# Fitting a minibinder to a tick protein

A tryptophan sits in a loop beside a helical stretch rich in leucine, valine and tyrosine. This is our site on the target, a putative sulfotransferase from Ixodes, and facing it is a helical minibinder of 92 residues.

Target sequence: MNILVVLLGFFSFASSHEYAMLAGGDANQYHLADKARSCHRLWIPPSAPSGACREPVYEANLYMDTVLGVILPLEVGKANLSLAPLPGFTVKHRTGDFRVQFESGILQGLASFIERRGDCEATRWEADALTMRCGLDLDGLRLAFQGNARGRDLTAEREVALGLVLRNSSASLTHTEKKGGHVHAECDLGDLNLVLVYSTDLHLKDVSKPVYDQQLVSTARSILKHFLLSHFIPNVLTVALSKIHLPIPQ

Starting binder: MSMTKKEMIKKLRELLGNKFEALELNRIVFHLNLSNRKKRKLGVLVMKIHEAKTKEAKEEAEDELARAIVENGSEAAEVVIEGLEFLIEEKK

Co-folded model of the target and the binder:
Amino acid sequence: MNILVVLLGFFSFASSHEYAMLAGGDANQYHLADKARSCHRLWIPPSAPSGACREPVYEANLYMDTVLGVILPLEVGKANLSLAPLPGFTVKHRTGDFRVQFESGILQGLASFIERRGDCEATRWEADALTMRCGLDLDGLRLAFQGNARGRDLTAEREVALGLVLRNSSASLTHTEKKGGHVHAECDLGDLNLVLVYSTDLHLKDVSKPVYDQQLVSTARSILKHFLLSHFIPNVLTVALSKIHLPIPQ
Amino acid sequence: MSMTKKEMIKKLRELLGNKFEALELNRIVFHLNLSNRKKRKLGVLVMKIHEAKTKEAKEEAEDELARAIVENGSEAAEVVIEGLEFLIEEKK
């Protein structure tokens, strides 16, 4: 048969693979017959991961990997968000000893650091809409800010810079596609764990430095969360999700 | 007997002239034994085909994809040809 020769050469990988992995009763044979029938309808390369055949989770994962790895970078580019502008902010010491004003910021990594986190939930019907839920890995998104500092303990105004990176940070996406292709996306952002990777040394007293660092991180986190929820997710990610249809459940 | 690069490009262009869903094509591309960078580059060309608004733009994107696949090696090209032929046969 030409399909066996084309796929895996003379001795089909699928046929030799079939029973060696199975050692059960009728329930096991029932599930395997269903999977084999699905694989017959879909091309499966020899190097495909275990369970790749027609598994609803695999199809949801493929959808998300296509959106996040191919479509989203294109949409980020179209929106001019490869270096996304962030608003500035001000940090003041409680007693007014110093003031730092960051004029502007940049968010980097929207095109390359957003990945699927683990397996998506399989696509399913909820009323007349397809729904899929998937974790997103946000690790590696990077923020940078620039500004100036002044205060009683500083002899002159100083330029300052700030760099932060997301670590161990994720979101939970719920993606709904209604009949006719209309897409709705909601994300529940978890705790955004921003880590300071660079901050201009202002030679603050030991009691002041932790408070200042906490204010930097807390303010940057709020700015990032607002940008993601108010702009990126509804205007860029949702558009990317709409470019291809969710896989229809079997 | 193996096909030349020129023959593989011609075969791929012929096969890509059929109608495919973007996810079908990306399924084949994502399972190639290539780096993620190379797979993503091919995936961009798949989406270029899918989003083309004219016949001329679609054919140009199909040619671009065919050439890019063969440039990644004869093994990759043979896997894609196999996958496309399978998809065409399943639609009959």
């Amino acid at each position: 048969m030409n399909i066996l020769v084309v796929l895996l050469g003379f001795f089909s990988f699928a046929s030799s693979h079939e029973y060696a992995m199975l050692a059960g009763g009728d329930a096991n044979q029932y599930h395997l017959a269903d999977k084999a029938r699905s694989c017959h309808r879909l091309w499966i390369p020899p190097s495909a991961p275990s369970g790749a055949c027609r598994e609803p989770v695999y199809e949801a994962n493929l959808y998300m990997d296509t959106v996040l790895g191919v479509i989203l970078p294109l949409e980020v580019g179209k929106a001019n968000l490869s270096l996304a502008p962030l608003p500035g902010f001000t940090v003041k010491h409680r007693t007014g000893d110093f003031r730092v004003q960051f004029e502007s910021g940049i968010l980097q990594g929207l095109a390359s650091f957003i990945e699927r986190r683990g397996d998506c939930e399989a696509t399913r019907w909820e009323a007349d809409a397809l729904t899929m839920r998937c974790g997103l890995d946000l690790d590696g998104l990077r923020l940078a800010f620039q500004g100036n500092a002044r205060g009683r303990d500083l002899t002159a105004e100083r330029e300052v810079a700030l760099g932060l990176v997301l670590r161990n940070s994720s979101a939970s996406l719920t993606h709904t596609e209604k009949k006719g292709g209309h897409v709705h996306a909601e994300c529940d952002l978890g705790d955004l764990n921003l880590v300071l990777v660079y901050s201009t040394d202002l030679h603050l007293k030991d009691v002041s430095k932790p408070v200042y660092d906490q204010q930097l991180v807390s303010t940057a986190r709020s700015i990032l969360k607002h940008f993601l929820l108010s702009h990126f997710i509804p205007n860029v990610l949702t558009v990317a999700l709409s470019k291809i249809h969710l896989p229809i459940p079997q | 007997m193996s096909m030349t690069k020129k023959e593989m490009i011609k075969k791929l262009r012929e096969l890509l002239g059929n109608k495919f869903e973007a996810l079908e094509l990306n399924r084949i591309v994502f399972h190639l034994n290539l780096s993620n960078r190379k797979k993503r580059k091919l995936g961009v060309l798949v989406m270029k085909i899918h989003e083309a608004k004219t016949k001329e733009a679609k054919e140009e994107a199909e040619d671009e994809l065919a050439r890019a696949i063969v440039e990644n090696g004869s093994e990759a090209a043979e896997v894609v040809i196999e996958g496309l032929e399978f998809l065409i046969e399943e639609k009959k």

Every structure and every effect on binding here is computed, not measured. Each step mutates the template, meaning the best binder so far, and its mutations are carried forward only if the prediction improves.

## The edges of helices 2 and 3

Q: Binder A22 grazes target I244, while binder N36 has no lasting contact. Is A22P/N36E an upgrade over the starting design?

A: Yes, it is a predicted upgrade, and it becomes the template. P22 rests against target I244, and the binder shifts, taking its N26 off target T66. E36 finds no steady partner. Proline's ring may offer the isoleucine more nonpolar surface, but we cannot divide the credit between the mutations.

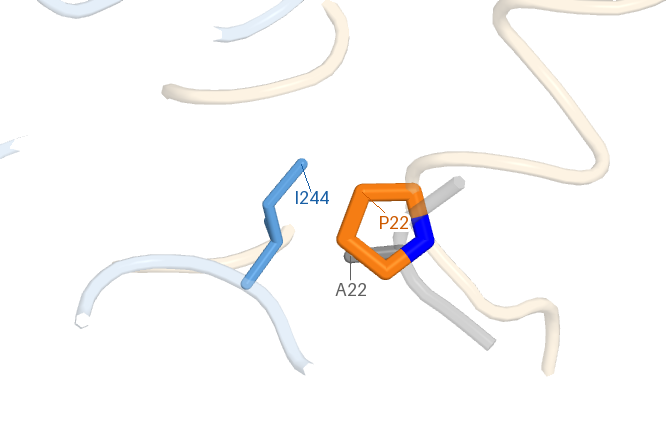
A22P beside target I244, with the old side chain gray, the new one orange and the target's residues blue. Only one of the repeated predictions is pictured each time, with dashes for its possible hydrogen bonds; only those that persist from model to model count as bonds in the text.

Q: Binder V44 lies against target V70. How would binding shift with V44I?

A: It is predicted to weaken. The binder moves, and its I44 only brushes target V70 and L74. The extra carbon may not fit here: a larger hydrophobic side chain need not pack better.

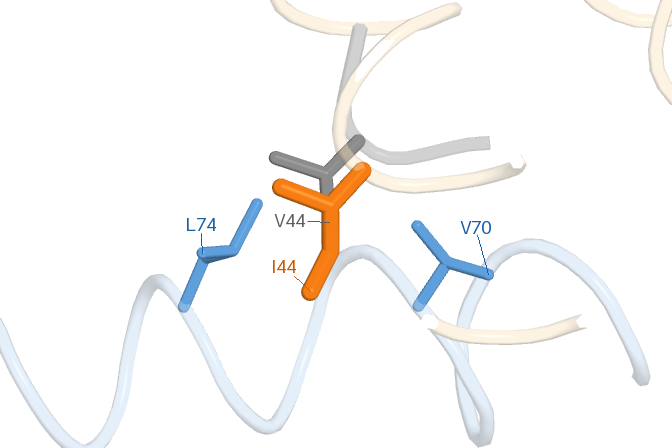
V44I with target V70 and L74.

## Salt bridges and their neighbors

Q: Binder L23 touches target L62, Y63 and I244. Binder R27 leans on target Y58 and L62 and pairs with E59, close to the positive R54. Does L23Y/R27K raise, lower or preserve binding?

A: It lowers predicted binding sharply. The binder cannot be placed reliably, so we have no new contacts to read. Tyrosine may be too bulky for the leucine's spot, though the lysine could share the blame.

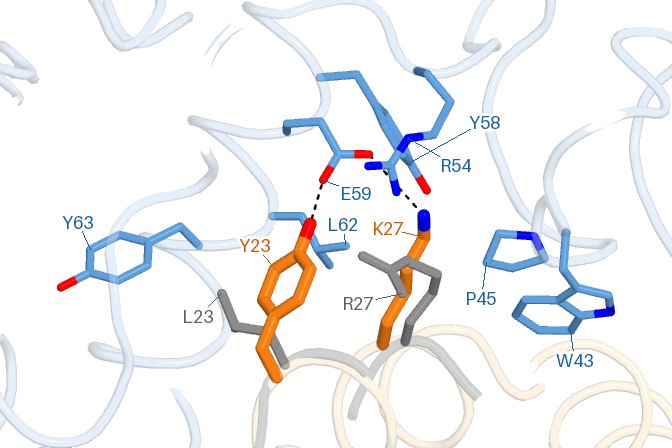
L23Y/R27K among target residues including R54, Y58, E59, L62 and Y63.

Q: Binder K39 has no steady partner, and binder E51 forms a salt bridge with target K243. Is K39R/E51D an upgrade?

A: No, it is a predicted downgrade, again without a trustworthy placement. Aspartate keeps the charge but has less reach, which might strain the bridge. That remains a guess.

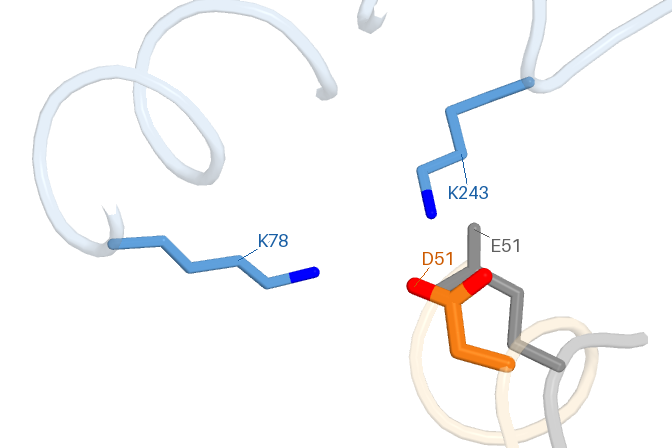
E51D with target K78 and K243.

Q: Binder R27 still lies along target Y58 and L62, bridged to E59 and near R54. How would binding shift with R27N?

A: It is predicted to strengthen greatly, giving us a new template. N27 nestles against target L42, Y58 and L62 and hydrogen bonds to Y58 and the backbone of W43. As the binder resettles, its L23 and N26 reach target T66, and its H31 trades target Y58 for W43. A short, neutral amide probably suits this spot by making close hydrogen bonds while escaping repulsion from R54, apparently outweighing the lost salt bridge.

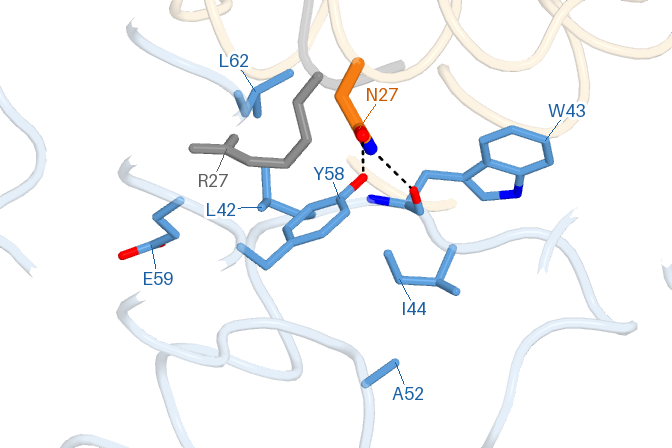
R27N with target L42, W43, Y58, E59 and L62.

## Around the tryptophan

Q: Binder V44 now touches target L74, and binder F86 rests on target L42 and W43. Does V44Y/F86K raise, lower or preserve binding?

A: It lowers computed binding by a wide margin. Y44 still meets target L74, while K86 keeps W43 but loses L42. The shifted binder also gains a salt bridge from its E51 to target K78. Crowding at 44, the missing ring at 86, or both could explain the drop.

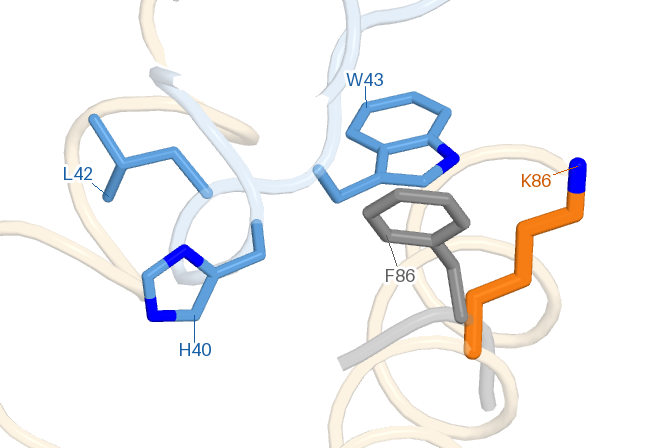
F86K with target H40, L42 and W43.

Q: Binder I28 presses on target W43. Is I28V an upgrade?

A: No, it is modelled as a downgrade. V28 still reaches the tryptophan, but the binder moves: its E82 comes onto W43 and its F86 leaves target L42. Valine, a carbon smaller, probably fills the space beside the indole ring less well.

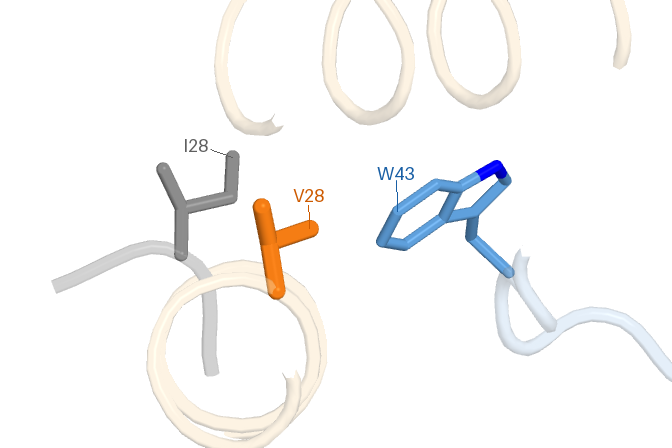
I28V beside target W43.

Q: Binder F86 contacts target L42 and W43. How would binding shift with F86M alone?

A: It is expected to weaken. M86 keeps target W43 and exchanges L42 for R37. A flexible methionine may cover this loop less effectively than phenylalanine does in this template.

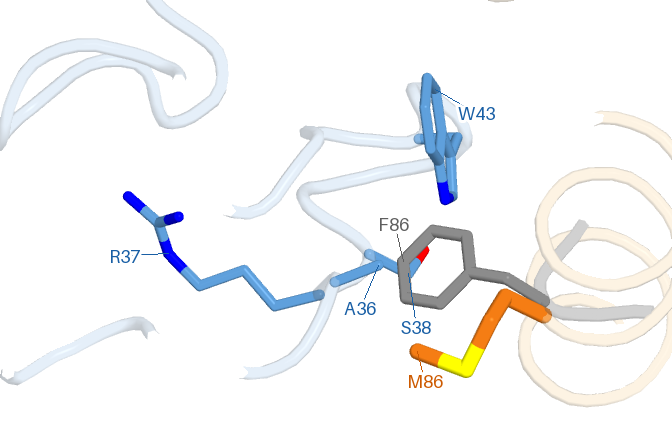
F86M with target A36, R37, S38 and W43, the old binder laid onto the new pose.

## Facing the target's helical stretch

Q: Binder N26 touches target T66, while binder S74 makes no lasting contact. Does N26M/S74P raise, lower or preserve binding?

A: It raises predicted binding, and both mutations enter the template. M26 spans target T66 and V70, while P74 has no steady partner. In the adjusted pose, binder R40 hydrogen bonds to the backbone of target G69, and binder F86 leaves target L42. Methionine's long nonpolar chain plausibly suits the methyl groups of threonine and valine, though the proline might contribute indirectly.

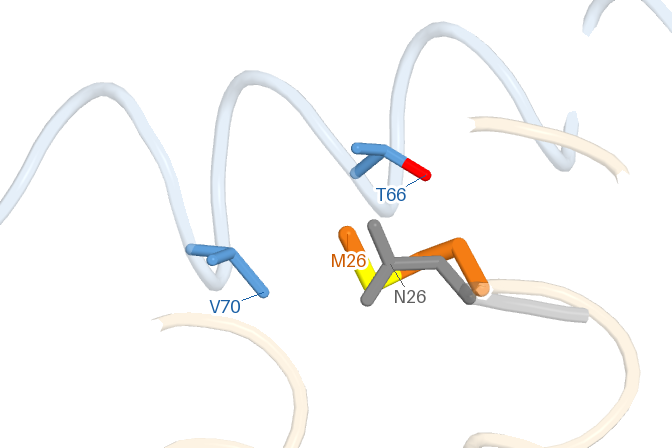
N26M with target T66 and V70.

Q: Binder M26 now covers target T66 and V70, and binder F86 sits on target W43. Is M26K/F86Y an upgrade?

A: No, the prediction is a downgrade. Y86 stays on the tryptophan, but K26 loses target V70, and binder F30 slips off target L62, D65 and T66. A charge at 26 may disturb this largely nonpolar patch, although the tyrosine's part is not isolated.

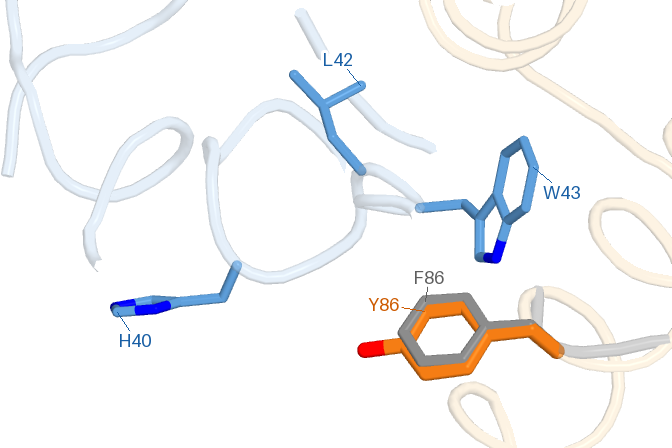
F86Y with target H40, L42 and W43, the old binder overlaid on the new pose.

Q: Binder L23 lies among target L62, Y63, T66 and I244, while binder L87 skims target R41, L42 and W43. How would binding shift with L23E/L87R?

A: It is predicted to weaken severely. R87 skims the same residues, but E23 keeps only target I244 and adds H245. Binder N27 loses target Y58 and L62, even as helix 3 gains packing on target G69, V70 and L74. A carboxylate in a hydrophobic niche is a likely cause, but this step alone cannot establish that.

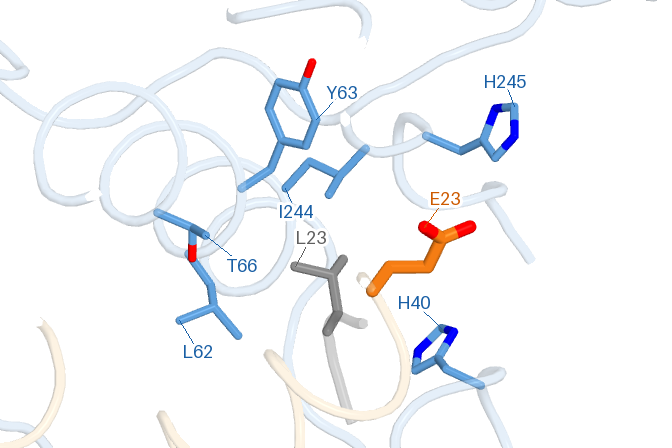
L23E with target L62, Y63, T66, I244 and H245.

## The loop and the rim

Q: Binder E82 brushes target W43 and P46, and binder F86 rests on W43. Does E82I/F86R raise, lower or preserve binding?

A: It roughly preserves predicted binding, so the template stays. In a shifted pose, I82 grazes the tryptophan and R86 lies against it. Arginine's flat, charged end can pair well with an indole and may stand in for phenylalanine, or the mutations may offset each other.

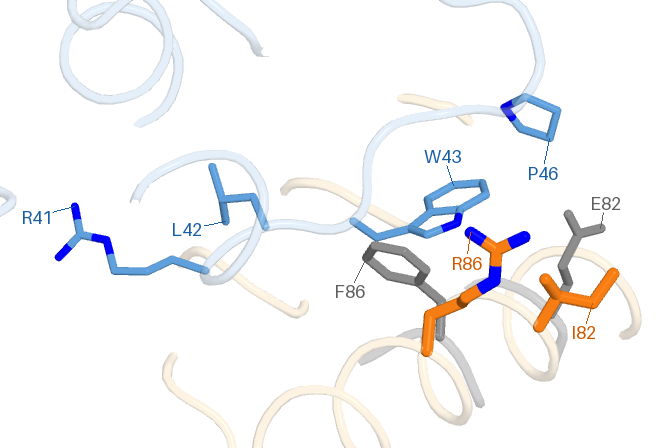
E82I/F86R with target R41, L42, W43 and P46.

Q: Return to binder I28, against target W43. Is I28L an upgrade?

A: No, it is computed to be a sideways move and is not kept. The binder adjusts, and its L28 holds the same contact. Together with the valine result, this suggests that size matters more here than where the chain branches.

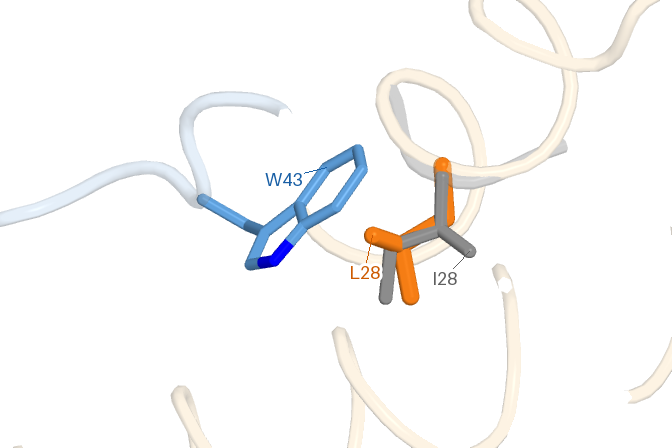
I28L beside target W43.

Q: Binder R40 hydrogen bonds to the backbone of target G69. How would binding shift with R40K?

A: Predicted binding hardly shifts, and the template stands. K40 lies against target G69 without the hydrogen bond. That bond seems to add little that another long, positive side chain cannot supply.

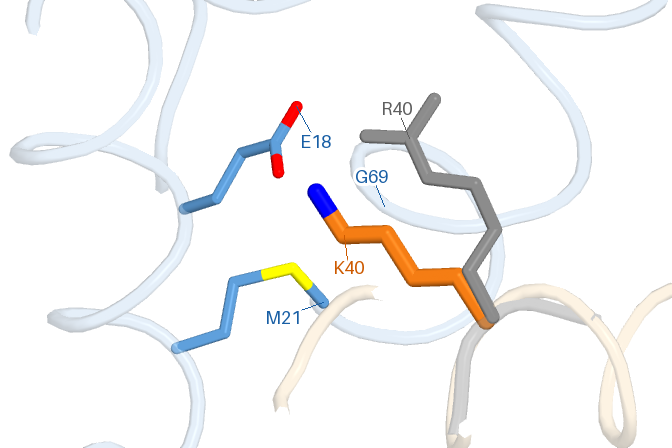
R40K with target E18, M21 and G69, the old binder superposed on the new pose.

## The contact faces of helices 2 and 3

Q: Binder N27 touches target L42, Y58 and L62 and hydrogen bonds to Y58 and the W43 backbone. Binder L87 lightly meets target R41, L42 and W43. Does N27V/L87V raise, lower or preserve binding?

A: It lowers modelled binding steeply. In the shifted complex, V27 keeps target L42 and L62 but loses Y58 and the hydrogen bonds, while V87 brushes only target R41. Valine's side chain cannot replace the amide's bonding, which probably matters, although trimming position 87 may also cost something.

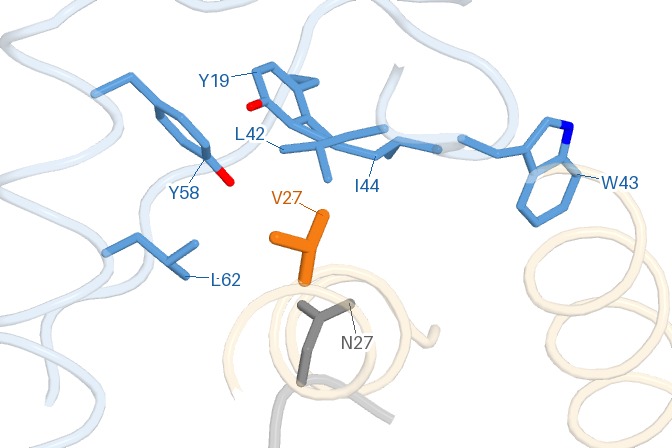
N27V with target L42, W43, Y58 and L62.

Q: Binder L23 is tucked against target L62, Y63, T66 and I244. Is L23E by itself an upgrade?

A: No, it is a large predicted downgrade. E23 meets target I244 and H245 and even forms a salt bridge with R41, yet binder N27 again loses target Y58 and L62 as helix 3 gains contacts. So glutamate does this damage without L87R, probably because its charge cannot settle where leucine does.

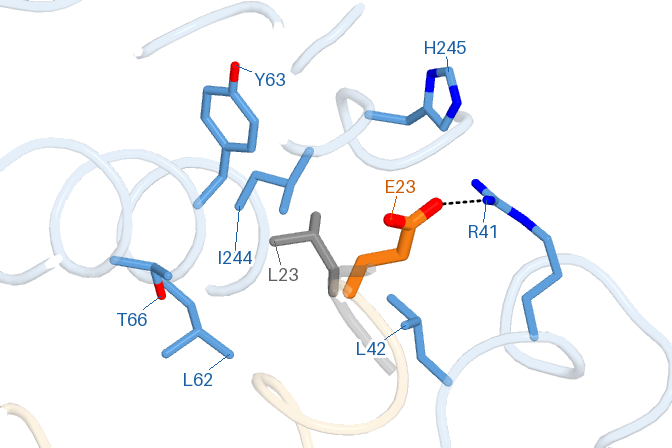
L23E with target R41, L62, Y63, T66, I244 and H245.

Q: Binder E24 just reaches target R41 and L42, and binder V44 rests on target L74. How would binding shift with E24V/V44T?

A: It is expected to stay about level, and neither mutation is kept. V24 remains marginal, T44 keeps target L74, and a shift brings binder L87 onto target W43. Threonine is shaped much like valine, so position 44 may care more about size than polarity.

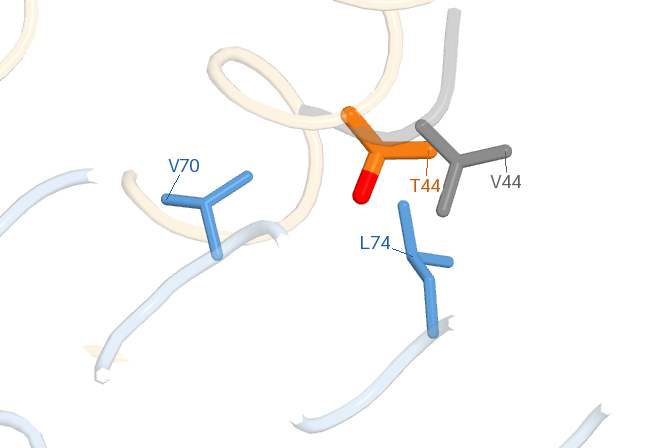
V44T with target V70 and L74.

## The whole interface

The best design is the template produced by the N26M/S74P step, carrying A22P/N26M/R27N/N36E/S74P in all. Its interface is confidently modelled, and its predicted binding is far better than that of the start.

Final binder: MSMTKKEMIKKLRELLGNKFEPLELMNIVFHLNLSERKKRKLGVLVMKIHEAKTKEAKEEAEDELARAIVENGPEAAEVVIEGLEFLIEEKK

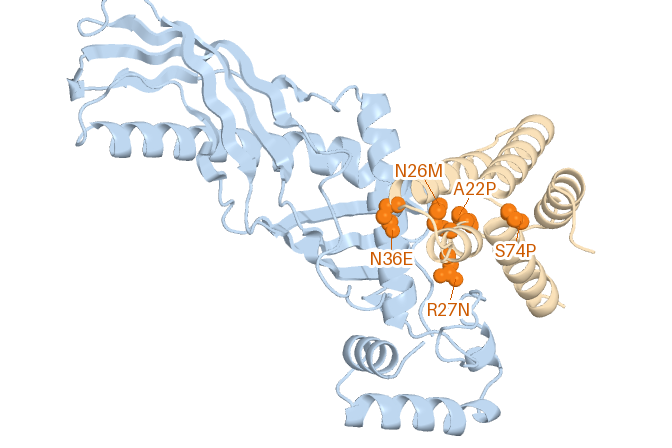
The final complex, with the target pale blue, the binder pale orange and side chains that differ from the start as orange spheres.

What does this target want? The predictions favor an interface carried by binder helix 2. Position 27 does best with a small, neutral amide that hydrogen bonds to target Y58 and the W43 backbone. Position 23 favors leucine against target L62, Y63, T66 and I244. Binder M26 and F30 extend the nonpolar surface over target T66 and V70, and binder P22 meets target I244, although M26 and P22 each arrive with a companion mutation.

Around target W43 sit binder I28, H31, V79 and F86. The predictions favor isoleucine or leucine at 28 and phenylalanine over methionine at 86, with arginine tolerated there alongside E82I. On binder helix 3, they favor a valine-sized residue at 44 and accept arginine or lysine at 40.

They argue against a negative charge at binder position 23, a smaller residue at 28 and added bulk at 44. Less certainly, because the evidence comes from paired mutations, they also disfavor tyrosine at 23, lysine at 26, valine or lysine at 27 and aspartate at 51. In these models, a new salt bridge does not make up for lost packing and hydrogen bonds along helix 2.